Substitutions in a nanobody against an arachnid PEP-utilising enzyme mobile domain-containing protein

The starting design is a nanobody that lies across strands and loops of its target, a PEP-utilising enzyme mobile domain-containing protein from Arachnida, using all three CDRs and part of its framework.

Target sequence: MAPGSMMRGTPVCAGQVKAPVCVVTTLEDADQIQQGDILVTYATDVGWSPYFPLLGGIVTELGGLISHGAVIAREFGLPSIVGVHGATRQFQSGQIVLLDGSQGTIGLAVAE

Starting design: EVQLLESGGGEVQPGGSLRLSCAASGFTLSDHYMSWYRQAPGKQREWVSTISRNGTTYYAESVKGRFTISRDNAKNTLYLQMSSLRAEDTAVYYCAALVYDYFEPETLLYWGQGTLVTVKP

Numbering is sequential along each chain. In CDR1, Y33 rests on target P20 and Q34 and hydrogen-bonds to Q34 and D37. CDR2 meets the target loops at Q34–Q35 and Q92–S93, along with G94. In CDR3, L98 covers target K18, A19, P20 and I96, while framework W47 and W111 lie against target Q92, G94, Q95 and V110.

All structures and binding outcomes here come from computation, and none has been measured. Each step makes one substitution in the parent sequence, the best binder so far.

1. Q: R53 in CDR2 hydrogen-bonds to the backbone of target Q35. Could you check whether R53H gives the target a stronger partner than the parent sequence? A: No, a far weaker one is predicted, with no reliable placement on the target. Histidine is probably too short to reach that backbone.

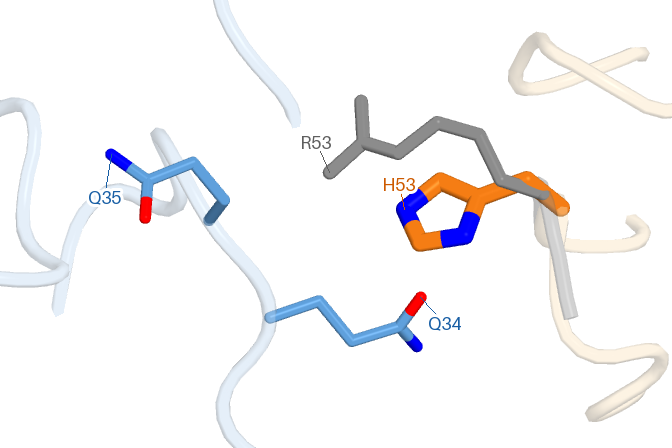
R53H beside target Q34 and Q35, with the old side chain gray, the new one orange and target residues blue. In every panel, a dashed line is a polar contact in that particular model; the text goes by what most predictions agree on, which may be fewer bonds.

2. Q: P105 in CDR3 makes no lasting target contact. Does P105G damage binding? A: It doesn't; predicted binding improves, and P105G is carried forward. Glycine makes no steady contact either, and the packing of Y33 on target Q34 and of L109 on target K18 is lost. Contacts don't explain the gain, though a more flexible loop might.

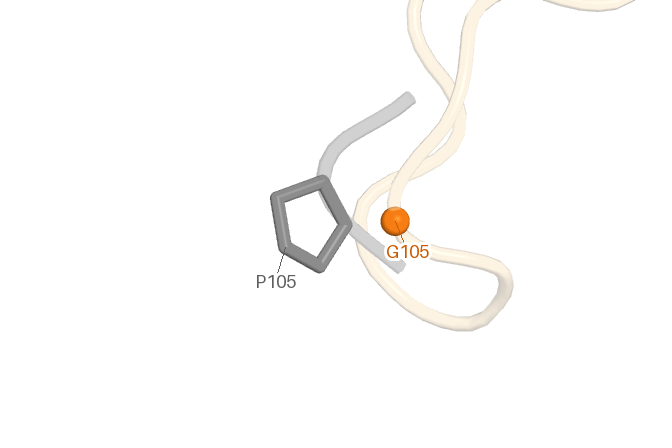
P105G, with the old binder superimposed on the new pose and no target residue near enough to draw.

3. Q: L98 in CDR3 covers target K18, A19, P20 and I96. Does the nanobody bind better with L98V? A: No, far worse in the prediction. Valine retains only target I96; elsewhere, binder T107 settles against target K18 and binder Y59 loses its backbone bond to target Q92. The shorter side chain apparently cannot span this strand patch.

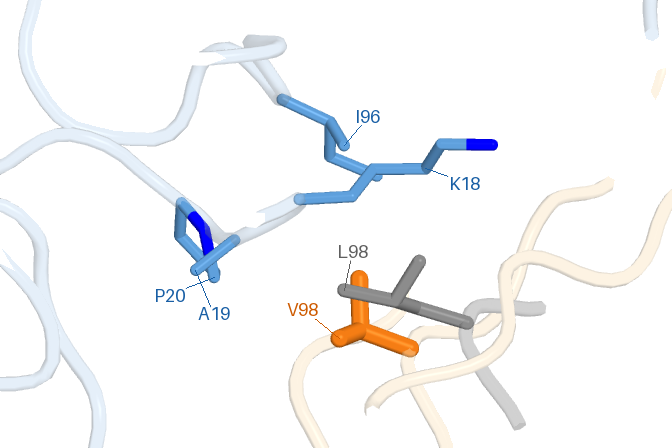
L98V with target K18, A19, P20 and I96.

4. Q: V99 in CDR3 has no regular contact with the target. Would V99I make a stronger partner? A: Yes, a stronger one is predicted, and V99I joins the parent sequence. Isoleucine also forms no lasting contact, so the cause is unclear; its extra bulk may steady the loop beside binder L98.

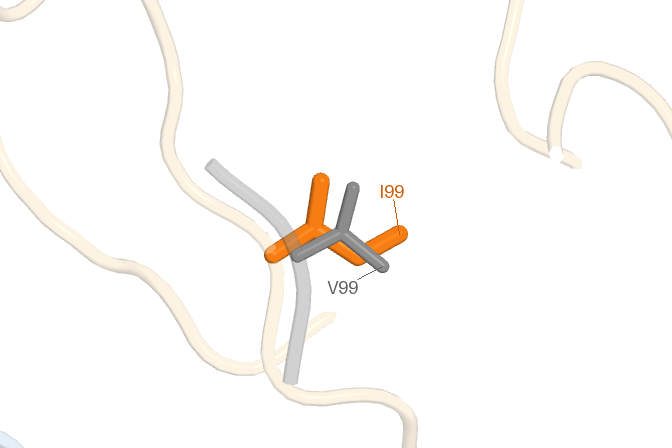
V99I, with no target residue within drawing range.

5. Q: The backbone of T107 in CDR3 hydrogen-bonds to target K18. Does T107D harm binding? A: It does; predicted binding suffers. Aspartate only grazes K18, and the bond is gone. An opposite charge near the lysine seems not to make up for that loss.

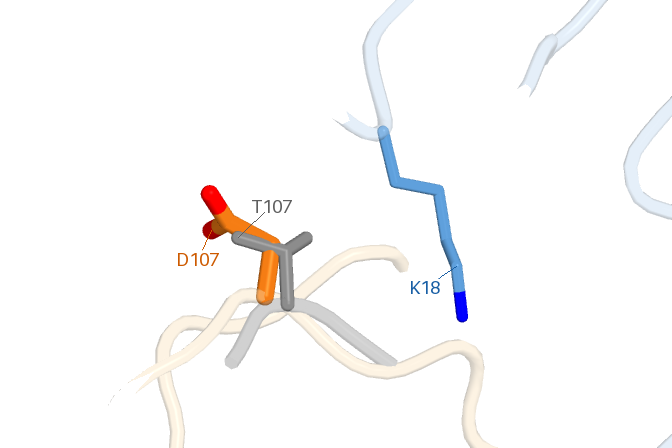
T107D next to target K18.

6. Q: Is binding better with L98Y, which replaces the leucine over target K18, A19, P20 and I96 with an aromatic residue? A: No, it is computed to be far worse. No dependable binding position emerges, suggesting that tyrosine is too bulky for the space leucine fills.

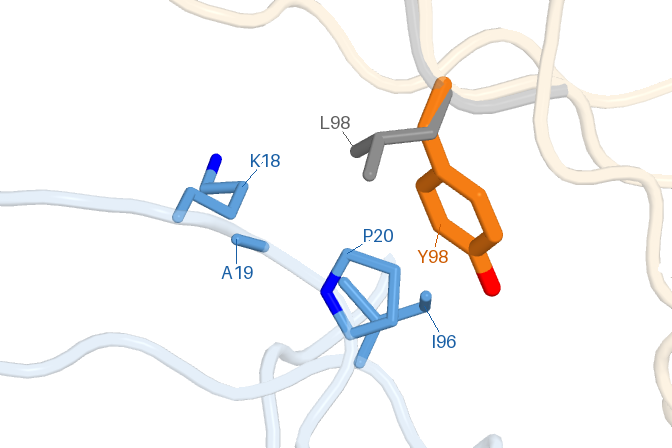
L98Y overlaid on the parent's pose, with target K18, A19, P20 and I96.

7. Q: Y33 in CDR1 now rests on target P20 and hydrogen-bonds to target D37. Could you check whether Y33W yields a stronger partner? A: No, the predicted partner is much weaker and has no well-defined fit. The larger indole probably cannot put its hydrogen-bond donor where tyrosine holds its hydroxyl.

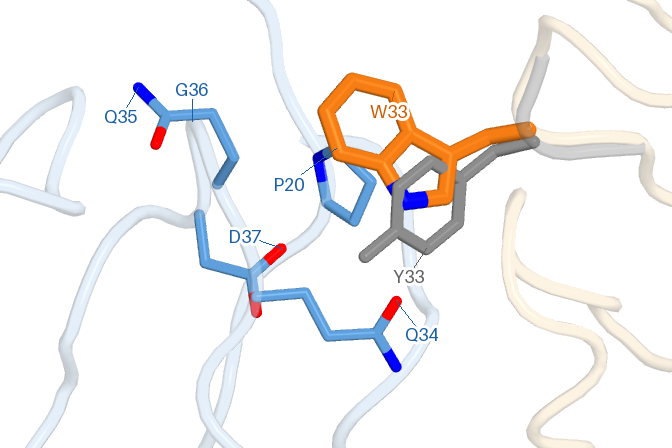
Y33W among target P20, Q34, Q35, G36 and D37.

8. Q: Y33H offers a smaller polar ring in place of the tyrosine that bridges target P20 and D37. Does it damage binding? A: It does; modelled binding suffers badly. Histidine still lies on P20 but loses D37, while binder Y58 gains a hydrogen bond to target Q34. Ring packing alone appears insufficient here.

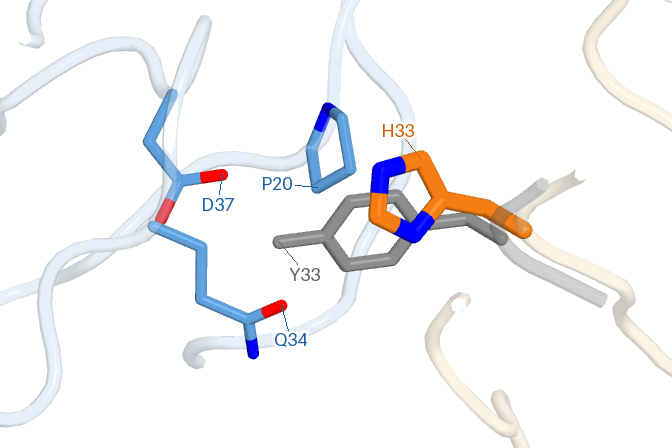
Y33H with target P20, Q34 and D37.

9. Q: L98D puts a carboxylate where leucine meets target K18, A19, P20 and I96. Does the nanobody bind better? A: No, it is predicted to bind far worse, and its position becomes uncertain. Burying a charge on this largely nonpolar patch is likely costly, even beside a lysine.

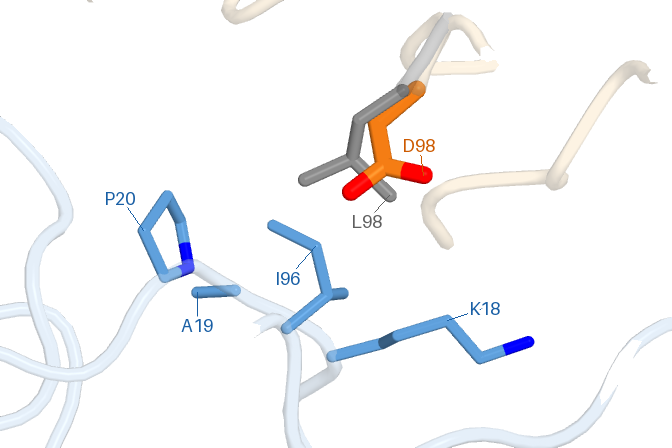
L98D superimposed on the parent's pose, near target K18, A19, P20 and I96.

10. Q: Y33I trades the tyrosine contacting target P20 and D37 for a branched hydrocarbon. Does the target gain a stronger partner? A: No, a far weaker one is expected, and no trustworthy complex forms in the model. Isoleucine has neither a ring for P20 nor a donor for D37, which may explain the drop.

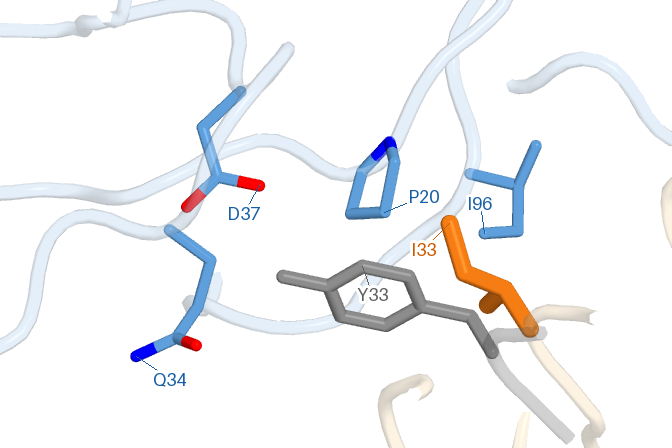
Y33I beside target P20, Q34, D37 and I96.

11. Q: S52 in CDR2 hydrogen-bonds to target Q34. Does S52T impair binding? A: It does; predicted binding falls sharply, leaving no clear docking position. Threonine keeps the hydroxyl, so its added methyl group may crowd the site or turn that hydroxyl away.

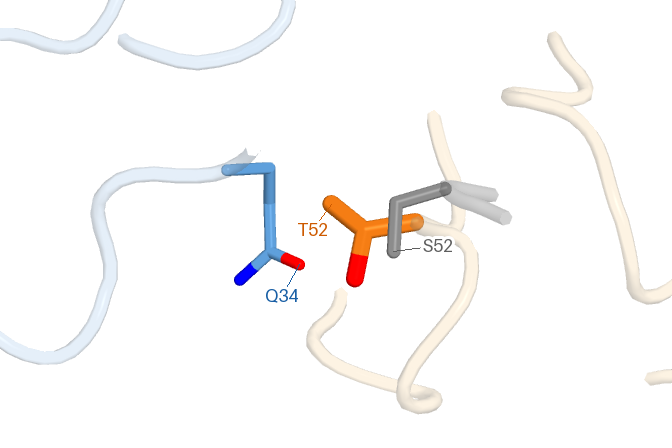
S52T next to target Q34.

12. Q: Binder Y33 presents its ring to target P20 and its hydroxyl to target D37. Is binding better with Y33F? A: No, far worse by prediction, with no reliable arrangement of the pair. Only the hydroxyl is removed, making this the clearest sign that the bond to D37 matters.

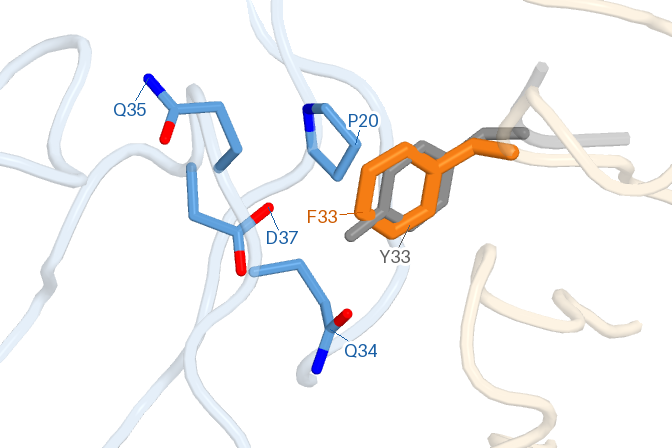
Y33F with target P20, Q34, Q35 and D37.

13. Q: Y33R swaps the tyrosine at target P20 and D37 for a positively charged residue. Could you check whether that makes a stronger partner? A: No, the computed partner is far weaker and cannot be placed with assurance. Arginine can pair with aspartate, but its flexible chain presumably fails to reproduce tyrosine's geometry.

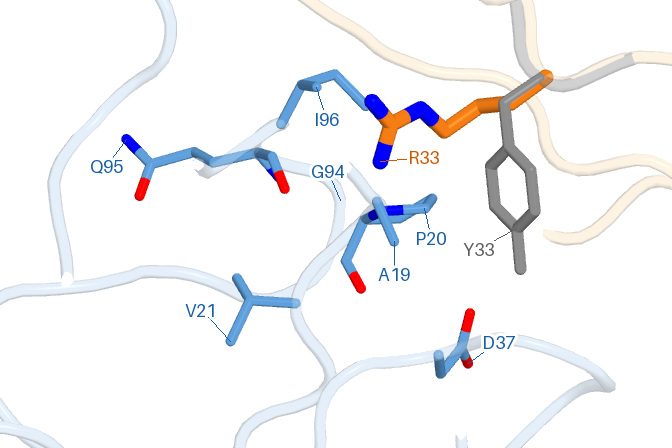
Y33R overlaid on the parent's pose, with target residues including P20, D37 and I96.

14. Q: Y33L puts leucine in place of the tyrosine touching target P20 and D37. Does binding suffer? A: It does, severely, in the prediction, and no convincing fit is found. As with isoleucine, hydrophobicity seems no substitute for a ring that carries a donor to D37.

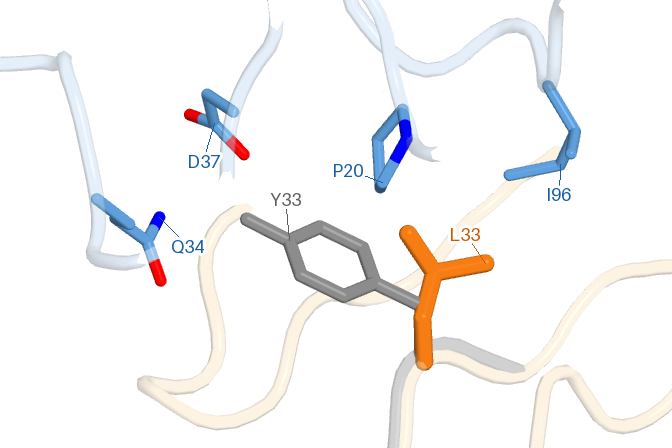
Y33L laid over the parent's pose, with target P20, Q34, D37 and I96.

15. Q: T50 in CDR2 sits against target G94 and hydrogen-bonds to its backbone. Does the nanobody bind better with T50H? A: No, modelled binding is far worse and the orientation is unresolved. Glycine allows a close approach, which probably leaves room for threonine but not for a ring.

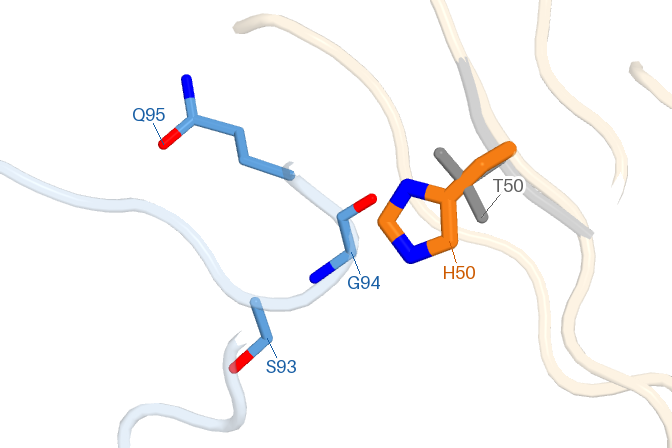
T50H superimposed on the parent's pose, beside target S93, G94 and Q95.

16. Q: Y58 in CDR2 lies over target S93 and G94. Would Y58R give the target a stronger partner? A: No, a much weaker one is predicted, without a dependable binding position. These small residues plausibly suit a flat ring better than a flexible, charged chain.

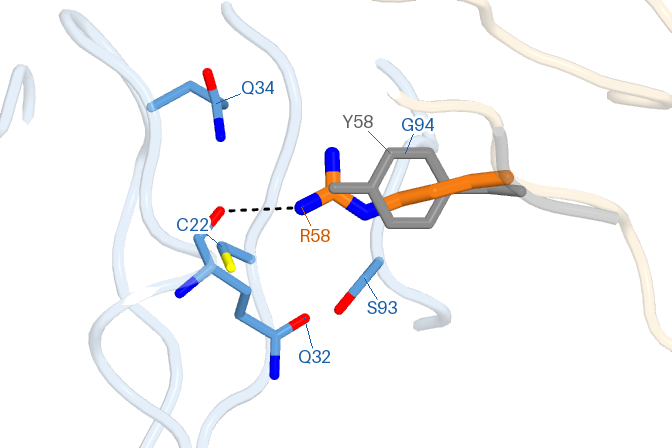
Y58R among target C22, Q32, Q34, S93 and G94.

17. Q: In the parent sequence, L109 in CDR3 only brushes target I96. Does L109F damage binding? A: It does; predicted binding suffers, although phenylalanine presses against target K18, I96 and A109. The added contacts don't explain the decline; accommodating the ring may strain the loop.

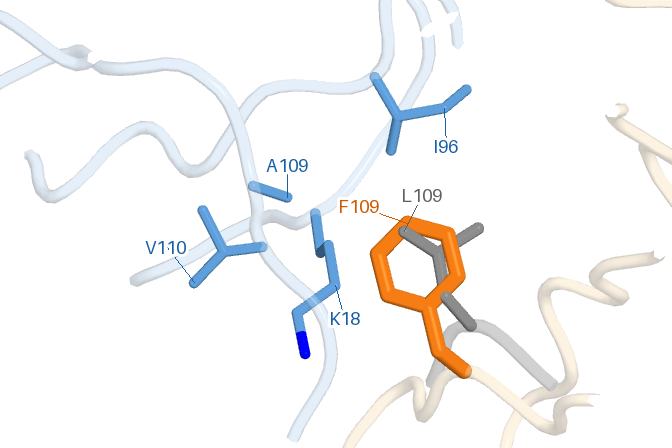
L109F with target K18, I96, A109 and V110.

18. Q: Binder T107 bonds to target K18 through its own backbone. Is binding better with T107N? A: Yes, it is predicted to be better, and T107N enters the parent sequence. Asparagine hydrogen-bonds to the backbone of K18. Its amide can donate a hydrogen bond, unlike the similarly sized aspartate, which may be why it suits this strand.

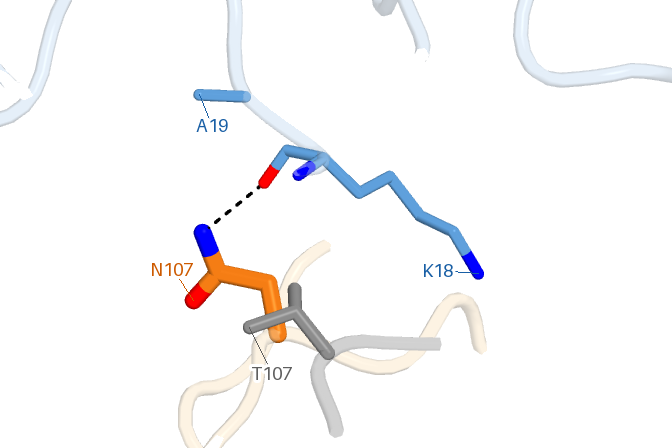
T107N beside target K18 and A19.

19. Q: L29 in CDR1 has no persistent target contact. Could you check whether L29I makes a stronger partner? A: No, an about equivalent one is predicted, and the parent sequence stays. Isoleucine makes no steady contact either, consistent with a mild change outside the interface.

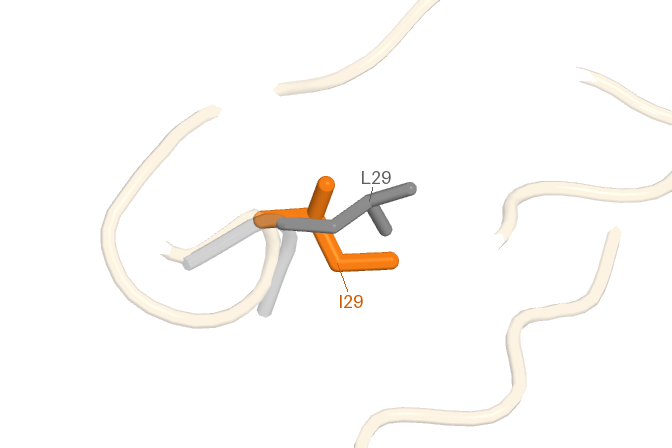
L29I, with no target residue close enough to show.

The best design overall carries P105G, V99I and T107N. It is predicted to bind far better than the starting design, through an interface modelled with confidence.

Final design: EVQLLESGGGEVQPGGSLRLSCAASGFTLSDHYMSWYRQAPGKQREWVSTISRNGTTYYAESVKGRFTISRDNAKNTLYLQMSSLRAEDTAVYYCAALIYDYFEGENLLYWGQGTLVTVKP

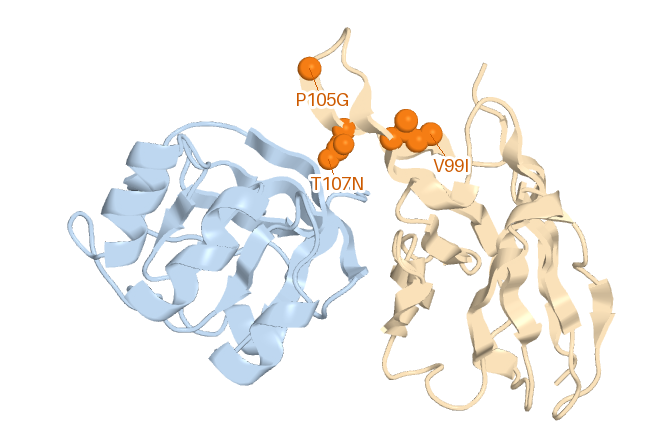
The final complex, with the target pale blue, the binder pale orange and side chains that differ from the start as orange spheres.

Against this target, the predictions favor tyrosine at binder position 33, with its ring on target P20 and its hydroxyl at D37, and leucine at 98, spanning target K18, A19, P20 and I96. In CDR2 they favor small hydroxyl residues, T50 for target G94 and S52 for target Q34, along with a long R53 to reach the target Q35 backbone and an aromatic Y58 over target S93 and G94. Binder N54 and Y59 add hydrogen bonds, and framework Y37, Q44, R45, W47 and W111 add packing, though no step varies these.

In CDR3, the predictions prefer a neutral amide at 107 for the target K18 backbone, plus isoleucine at 99 and glycine at 105, which seem to act indirectly. They argue against replacing Y33, resizing or charging L98, enlarging T50, S52 or L109, shortening R53, and placing arginine at 58 or aspartate at 107.